User: The target is the type I restriction enzyme R protein N-terminal domain-containing protein from Candidatus Levybacteria.

Target sequence: MTSREITREGPTDITDIQGIAEQQFFLLLKAKLPQRTTVDYESQIFRSSNGGGRIEATVPDFIITKPNGVKIAIEITTENQNGTDPKEKQKRVMRTVAPELRYVVLYRENLMAIQRRHPEFNFFNGKKIKK

Starting minibinder: SAREKFLKKLEKKLSENFPKDHPVMKEFREKLPPASAKDFFSVAAKLFALMRKKGGGMSADELFDFFFGGDDDDDEPFNFELYFAVSDVYFENQ

Folding the sequences together gives this model.
């Protein structure tokens, strides 16, 4: 059994974003994506249950929506993709619930590469933006 | 590699818009570095800027779709990294 539920509505307020890396990535997306593309923070929850009755769920950090309705879900982390993938559960849920939805995971090394070219963003040592 | 896949996709896109002897095609062959080059992102971004100047440019939506419209999901982090580098140069105000 699978479900997809809207968990937030309306324009994303950056002060609602819980993590420094996530706030900085939101700023990057708003600065670099095409003008009519929307970026929604933690806007949907994806749930699946396995044969044992265990429910697994994930809320992607961002969902990007183009004017034509095409969506990309994005998950970021400041952890490495070493040995044990810290996002394996989230990948599994997304493959099960929404196999047609692109689900992109950006790990520490990806954020470091972006920051090297775009030093105005600080995913690791910045200050959280508050009201 | 992600860079080699990208170069093939770019070559196809350029070939669809320009004949083989066009200056953009010459620039692609002469200046775009091997996939291993340290300046790969910078050179690629400049090539997209040249393509826009020569009348073969993509709209903002088309550029986004070029990077994210295919079925190759094992390179999507690389595509975001490169897209951010390219978009800086491609959408620069004149």
């Amino acid at each position: 059994m699978t479900s997809r539920e809207i968990t937030r509505e309306g324009p994303t307020d950056i002060t609602d974003i819980q993590g420094i890396a996530e706030q900085q990535f939101f700023l990057l997306l708003k600065a670099k994506l095409p003008q009519r593309t929307t970026v929604d923070y933690e806007s949907q929850i994806f749930r699946s249950s396995n044969g044992g009755g265990r429910i697994e769920a994930t809320v992607p950090d961002f969902i990007i929506t183009k004017p034509n309705g095409v969506k990309i879900a994005i998950e970021i982390t400041t952890e490495n993709q070493n040995g044990t993938d810290p996002k394996e559960k989230q990948k599994r849920v997304m493959r099960t619930v929404a196999p047609e939805l692109r689900y992109v995971v950006l790990y520490r090394e990806n954020l470091m590469a972006i920051q090297r070219r775009h030093p105005e963003f600080n995913f690791f040592n910045g200050k959280k933006i508050k009201k | 590699s992600a860079r080699e896949k990208f170069l093939k996709k770019l070559e196809k896109k350029l070939s669809e818009n320009f004949p083989k002897d066009h200056p953009v095609m010459k620039e692609f062959r002469e200046k775009l570095p091997p996939a291993s080059a340290k300046d790969f992102f910078s050179v690629a971004a400049k090539l997209f800027a040249l393509m826009r100047k020569k009348g073969g440019g993509m709209s903002a939506d088309e550029l986004f779709d070029f990077f994210f419209g295919g079925d190759d999901d094992d390179d999507e982090p690389f595509n975001f990294e490169l897209y951010f580098a390219v978009s800086d140069v491609y959408f620069e105000n004149q």

Reply: Every structure and every gain, loss or tie described here is a computed estimate, not a measurement.

User: What do Y83W and S87G do? The binder's Tyr83 hydrogen-bonds to the backbone of target Lys32, which Ser87 only grazes.

Reply: This design is expected to be a much weaker binder than the start, which remains the current lead. It has no reliable modelled placement. Tryptophan lacks tyrosine's hydroxyl and glycine can loosen a helix, so either edit could be responsible.

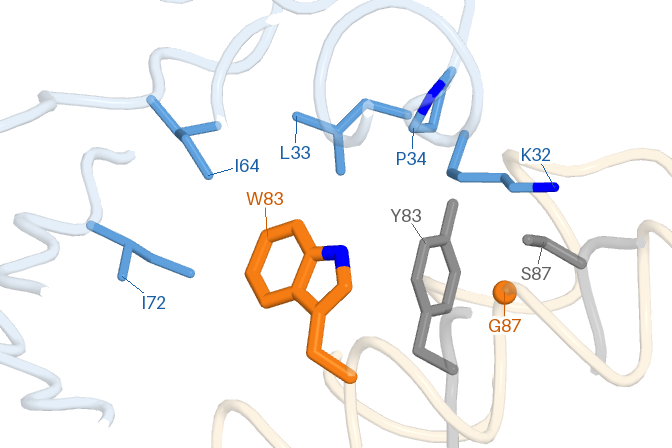
Y83W and S87G overlaid on the earlier pose near target Lys32 and Leu33, with old side chains gray, new ones orange and target residues blue. The close-ups each come from a single predicted structure, whose polar contacts are dashed; only those that persist from model to model count as bonds in the text.

User: And E76L? The binder's Glu76 lies against target Arg102 and Val104, forming a salt bridge with the arginine.

Reply: The result is expected to be a stronger binder and becomes the current lead. Leu76 touches the same residues without the salt bridge. Nonpolar packing against valine and arginine's hydrocarbon stem probably matters more here than pairing charges.

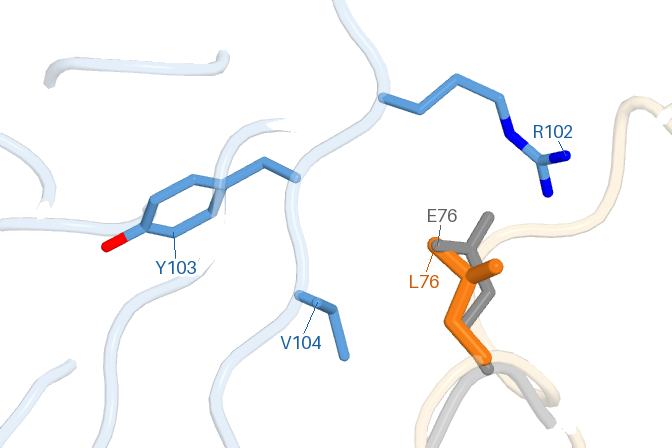
E76L beside target Arg102, Tyr103 and Val104.

User: What if L76A shortens that leucine, which rests on target Arg102 and Val104?

Reply: That is expected to be a weaker binder, so Leu76 stays. Alanine reaches only Val104, and the binder's Phe80 loses target Ile72. A methyl group seems too small to cover this patch.

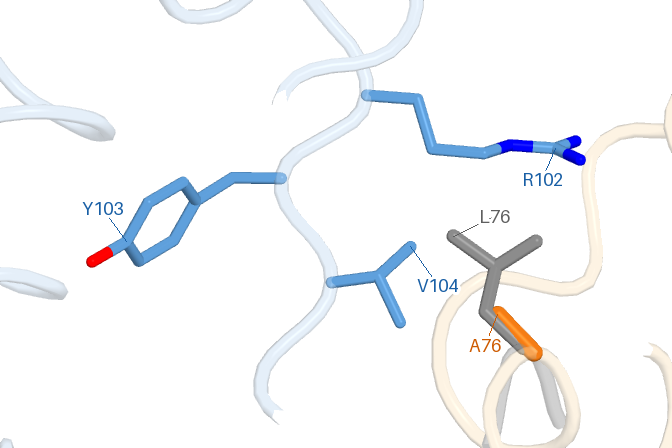
L76A with target Arg102, Tyr103 and Val104.

User: The binder's Pro77 sits on target Val104 and Leu106. How does P77F fare?

Reply: It is expected to be a much weaker binder than the current lead. Phe77 leaves Val104 and meets target Leu106, Asn110 and Ile114. The binder's Glu81 gains a salt bridge to target Arg117 but loses Asn110, and both Glu81 and Phe84 lose Ile114. The ring apparently displaces its neighbours.

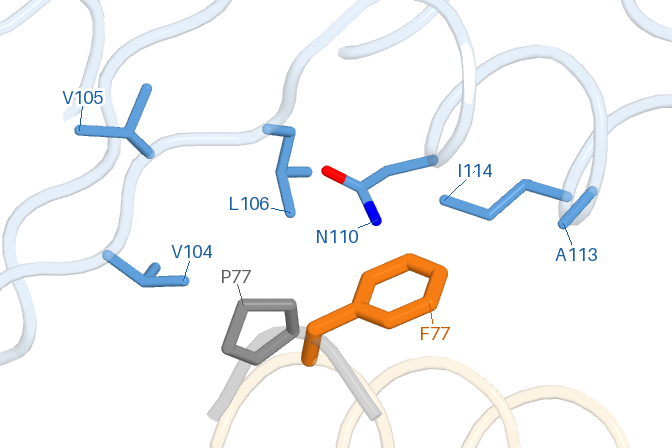
P77F among target Val104, Leu106, Asn110 and Ile114.

User: What about E81F with F84Y? The binder's Glu81 hydrogen-bonds to target Asn110 and touches Ile114. Phe84 nestles among target Phe25, Leu28, Leu29, Lys32, Ile114 and His118.

Reply: The pair is expected to give a far weaker binder, with no dependable pose. A hydroxyl may be unwelcome in Phe84's largely nonpolar pocket, or a ring too bulky at 81; the effects cannot be separated.

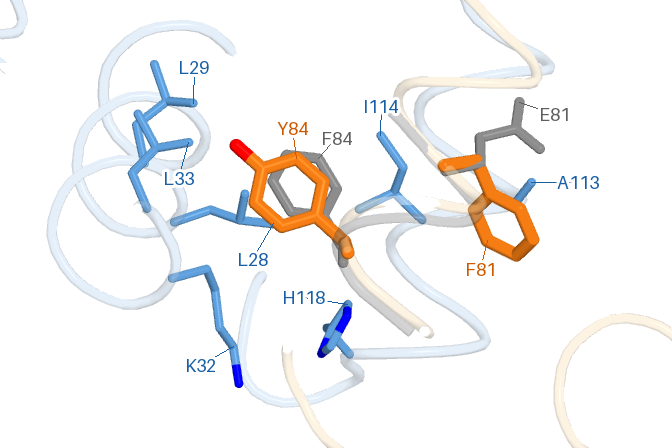
E81F and F84Y near target Leu28, Lys32, Ile114 and His118.

User: How about P77I and F80H? The binder's Pro77 contacts target Val104 and Leu106, while Phe80 covers Ile72, Ile74 and Val104.

Reply: This is expected to be a much weaker binder, and its position on the target is uncertain. Histidine brings polar atoms to a greasy surface, and isoleucine adds bulk at 77. Either might disrupt the fit.

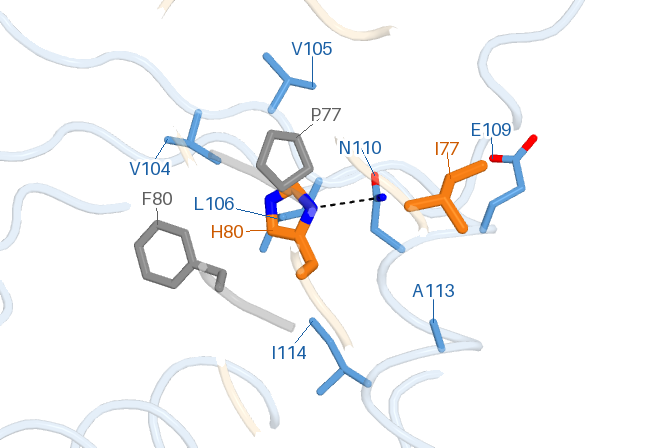
P77I and F80H near target Val104, Leu106 and Asn110.

User: Suppose P77Y comes with D88E. The binder's Pro77 rests on target Val104 and Leu106; Asp88 makes a salt bridge with Lys32 and a hydrogen bond with His118.

Reply: Again the design is expected to be a far weaker binder, without a trustworthy pose. Tyrosine may crowd the site as phenylalanine seemed to, though the longer acid at 88 could contribute.

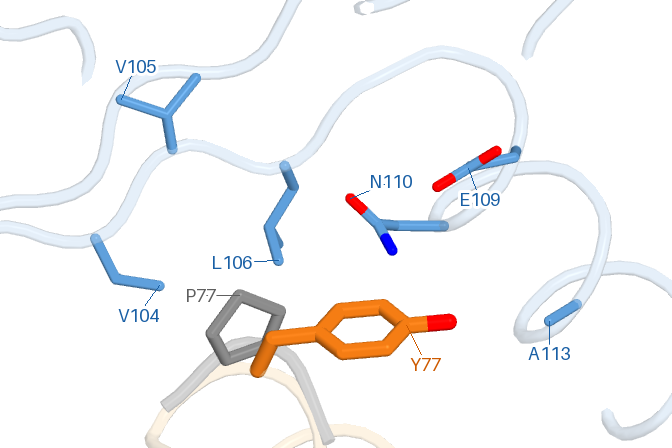
P77Y beside target Val104, Leu106 and Asn110.

User: And E81V with D88S? The binder's Glu81 bonds to target Asn110 and touches Ile114, while Asp88 pairs with Lys32 and His118.

Reply: This design is expected to be a stronger binder, and it takes over as the current lead. Val81 packs against target Asn110, Ala113 and Ile114, and Ser88 against His118, without the old polar links. Elsewhere, the binder's Phe80 gains target Leu106 and Asp74 pairs with Arg102, while some other packing is lost. Acids are costly to strip of water, so removing them may help, but neither edit can be credited alone.

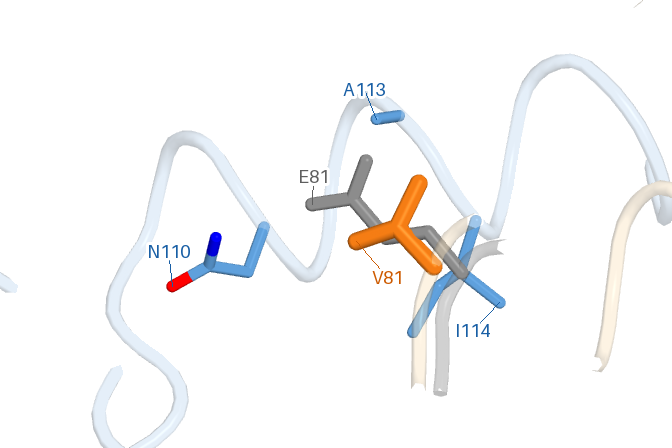
E81V next to target Asn110, Ala113 and Ile114.

User: What happens with A60R and F91P? The binder's Ala60 touches target Pro34, and loop residue Phe91 makes no lasting contact.

Reply: Together they are expected to make a stronger binder, and both enter the current lead. Arg60 lies along target Leu33 and Pro34 and hydrogen-bonds to the backbone of Lys32. The binder's Phe80 gains target Ile64, though Asp74 loses its salt bridge. Arginine's reach is a plausible cause, but Pro91, still without steady contact, might help by stiffening its loop.

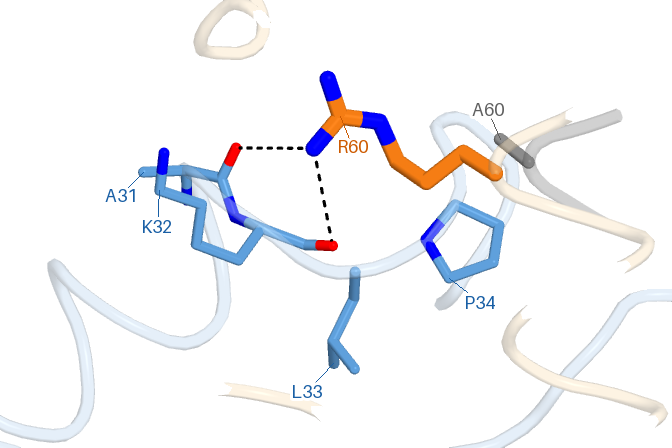
A60R alongside target Lys32, Leu33 and Pro34.

User: What of D72W and L76F? The binder's Asp72 just brushes target Arg102, and Leu76 lies on Arg102 and Val104.

Reply: That design is expected to be a much weaker binder. Trp72 settles against Arg102, but Phe76 has no stable target contact, and the binder's Asp61 loses its salt bridge to target Lys66. The ring may fit poorly where leucine did, although tryptophan could share the blame.

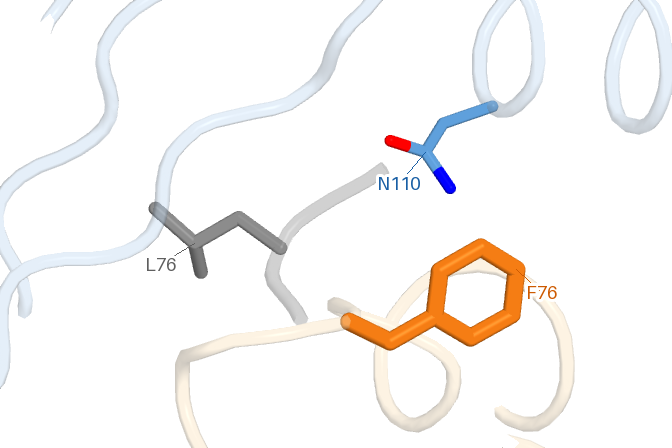
L76F with target Asn110, the old binder overlaid on the new pose.

User: How do R60F and F84W compare? The binder's Arg60 contacts the target's Lys32 backbone, Leu33 and Pro34. Phe84 sits among target Phe25, Leu28, Lys32 and Ile114.

Reply: They are expected to yield a far weaker binder, for which no convincing pose emerges. Phenylalanine's ring cannot supply arginine's hydrogen bond, and tryptophan may overfill the pocket at 84. Which matters more is unresolved.

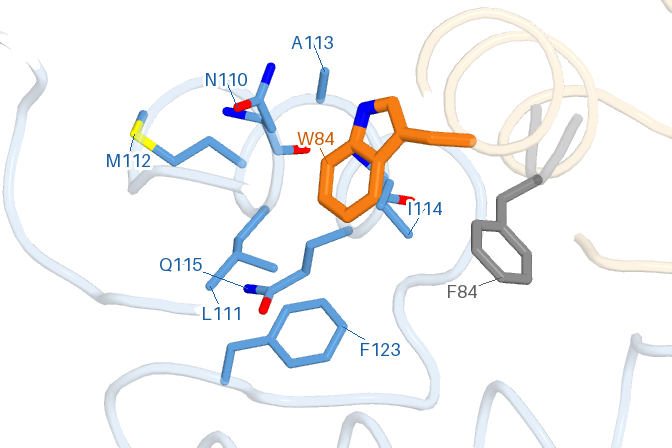
F84W overlaid on the earlier pose near target Leu111, Ile114 and Phe123.

User: What about L76F with E92K? The binder's Leu76 covers target Arg102 and Val104, and Glu92 is near the similarly charged target Glu120.

Reply: The design is expected to be a much weaker binder. Lys92 removes that charge mismatch and touches target Ala31, but Phe76 hardly reaches Val104, and the binder's Asp61 again loses target Lys66. Phe76 is the likelier cause, having made little contact in both pairings, though it is never tested alone.

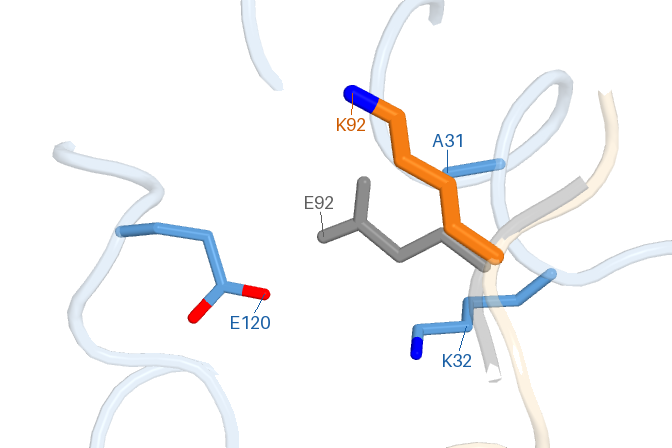
E92K near target Ala31, Lys32 and Glu120.

User: The binder's Phe64 packs against target Leu33, Pro34, Ile64 and Lys66. What does F64W do?

Reply: It is expected to be a weaker binder, so Phe64 stays. Tryptophan keeps those partners and adds target Ile72, but the binder's Asp61 loses both Pro34 and its salt bridge with Lys66. The larger ring seems to gain contact at its neighbour's expense.

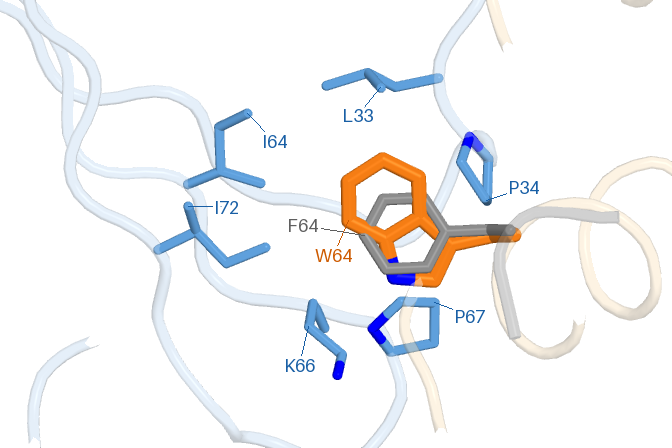
F64W among target Leu33, Pro34, Ile64, Lys66 and Ile72.

User: And V81E with V86L? The binder's Val81 touches target Asn110 and Ile114, while Val86 has no consistent partner.

Reply: This one is expected to be a far weaker binder. Glu81 recovers its hydrogen bond to Asn110 and touches Ala113 and Ile114, while Leu86 stays unengaged. The binder's Ser88 loses a hydrogen bond to target Arg117. The result fits a preference for valine over an acid at 81, though Leu86 could act indirectly.

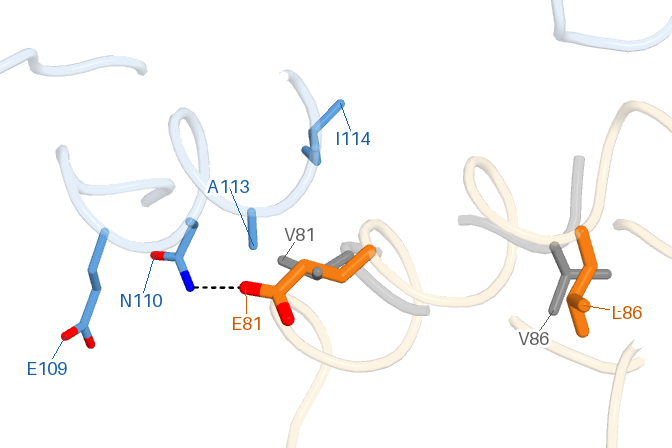
V81E and V86L near target Glu109, Asn110 and Ile114.

User: What comes of D73E and F80R? The binder's Asp73 has no persistent contact, and Phe80 spans target Ile64, Ile72, Ile74, Val104 and Leu106.

Reply: The outcome is expected to be a much weaker binder, with no credible placement. Burying arginine's charge among those hydrocarbon side chains is the probable cause, although the milder D73E comes with it.

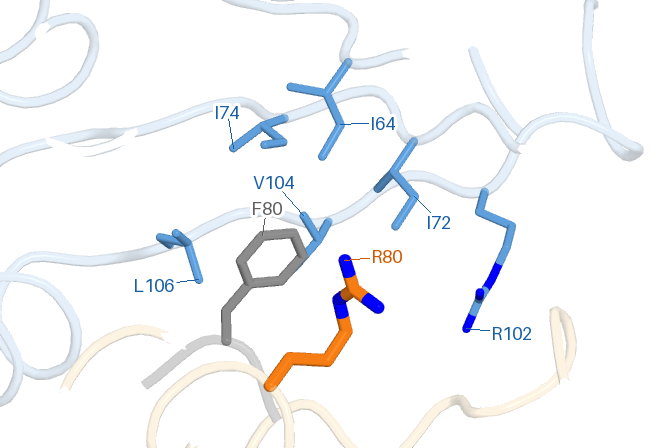
F80R overlaid on the earlier pose near target Ile64, Ile72, Ile74 and Val104.

User: How about R60D and L76R? The binder's Arg60 runs along target Lys32, Leu33 and Pro34, and Leu76 meets Arg102 and Val104.

Reply: These are expected to produce a far weaker binder. Asp60 only skims Pro34. Arg76 keeps leucine's partners but puts a positive charge beside target Arg102. The binder's Asp71 gains a salt bridge there, while Asp61 loses its own to Lys66. Lost reach and repulsion may both contribute.

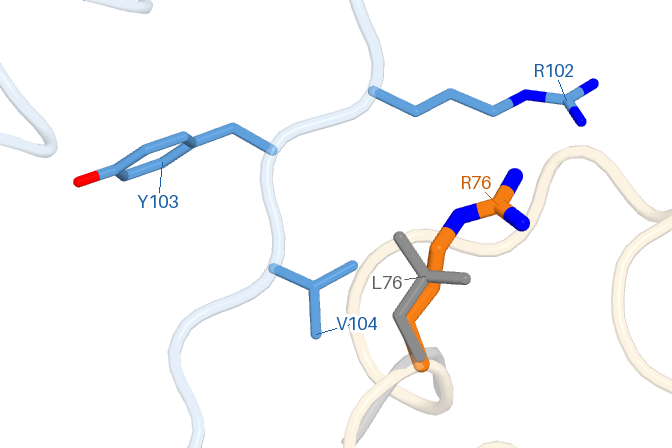
L76R beside target Arg102, Tyr103 and Val104.

User: What about R60K? The binder's Arg60 hydrogen-bonds to the target's Lys32 backbone and packs along Leu33 and Pro34.

Reply: It is expected to be about as strong a binder as the current lead, which keeps Arg60. Lys60 lies against Lys32, Leu33 and Pro34 without the hydrogen bond. A long, positively charged side chain may therefore matter more than that particular bond.

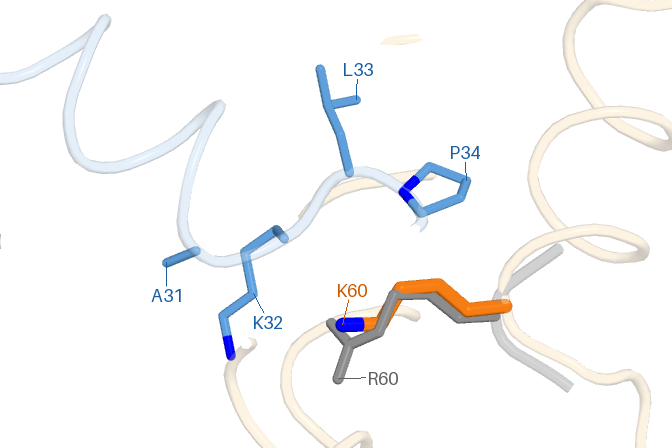
R60K alongside target Lys32, Leu33 and Pro34.

User: And F68Q with V81L? The binder's Phe68 packs against target Ile72, with a backbone hydrogen bond to Arg102. Val81 touches target Asn110 and Ile114.

Reply: This design is expected to be a much weaker binder. Gln68 keeps the backbone bond but loses Ile72, while Leu81 retains valine's partners. The binder's Asp61 also loses target Lys66. Removing the ring's nonpolar packing is a reasonable explanation, but leucine's extra bulk cannot be excluded.

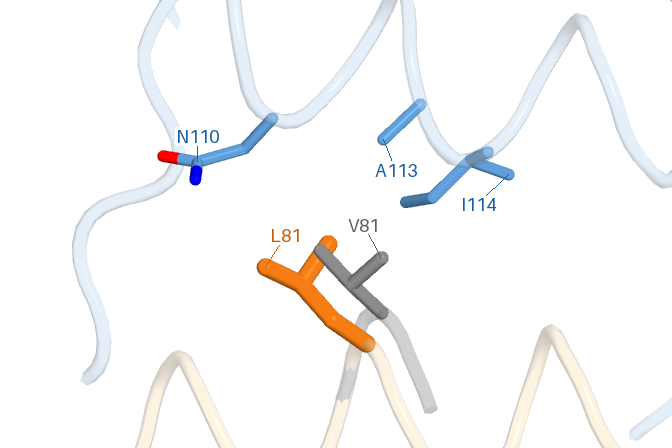
V81L next to target Asn110, Ala113 and Ile114.

User: Which design is best overall?

Reply: The current lead, carrying A60R, E76L, E81V, D88S and F91P. It is expected to be a much stronger binder than the start, and its interface is modelled with confidence.

Final sequence: SAREKFLKKLEKKLSENFPKDHPVMKEFREKLPPASAKDFFSVAAKLFALMRKKGGGMSRDELFDFFFGGDDDDDLPFNFVLYFAVSSVYPENQ

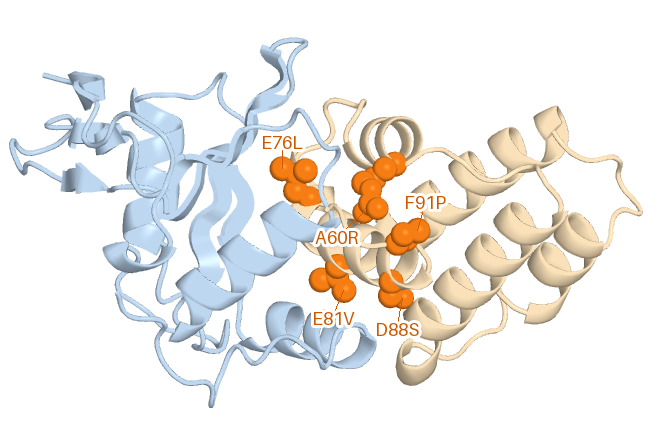
The final complex, with the target pale blue, the binder pale orange and side chains that differ from the start as orange spheres.

User: What does this target want from a binder?

Reply: The predictions favor a closely fitted nonpolar core. The binder's Phe64, Phe68 and Phe80 cover the target surface running from Leu33 and Pro34 across Ile64, Ile72, Ile74 and Val104, while Phe84 sits by Phe25, Leu28 and Ile114. Beside them, the predictions favor leucine at binder position 76, compact proline at 77 and valine at 81.

Around that core, they favor arginine or lysine at 60, Tyr83 bonding to the target's Lys32 backbone, Ser88 near Arg117 and His118, and Asp61 and Asp65 pairing with target Lys66.

They disfavor tryptophan at 64, alanine at 76 and phenylalanine at 77. On the less certain evidence of paired edits, they also argue against polar side chains at 68 and 80, a ring or positive charge at 76, an acid at 81, and anything larger than phenylalanine at 84.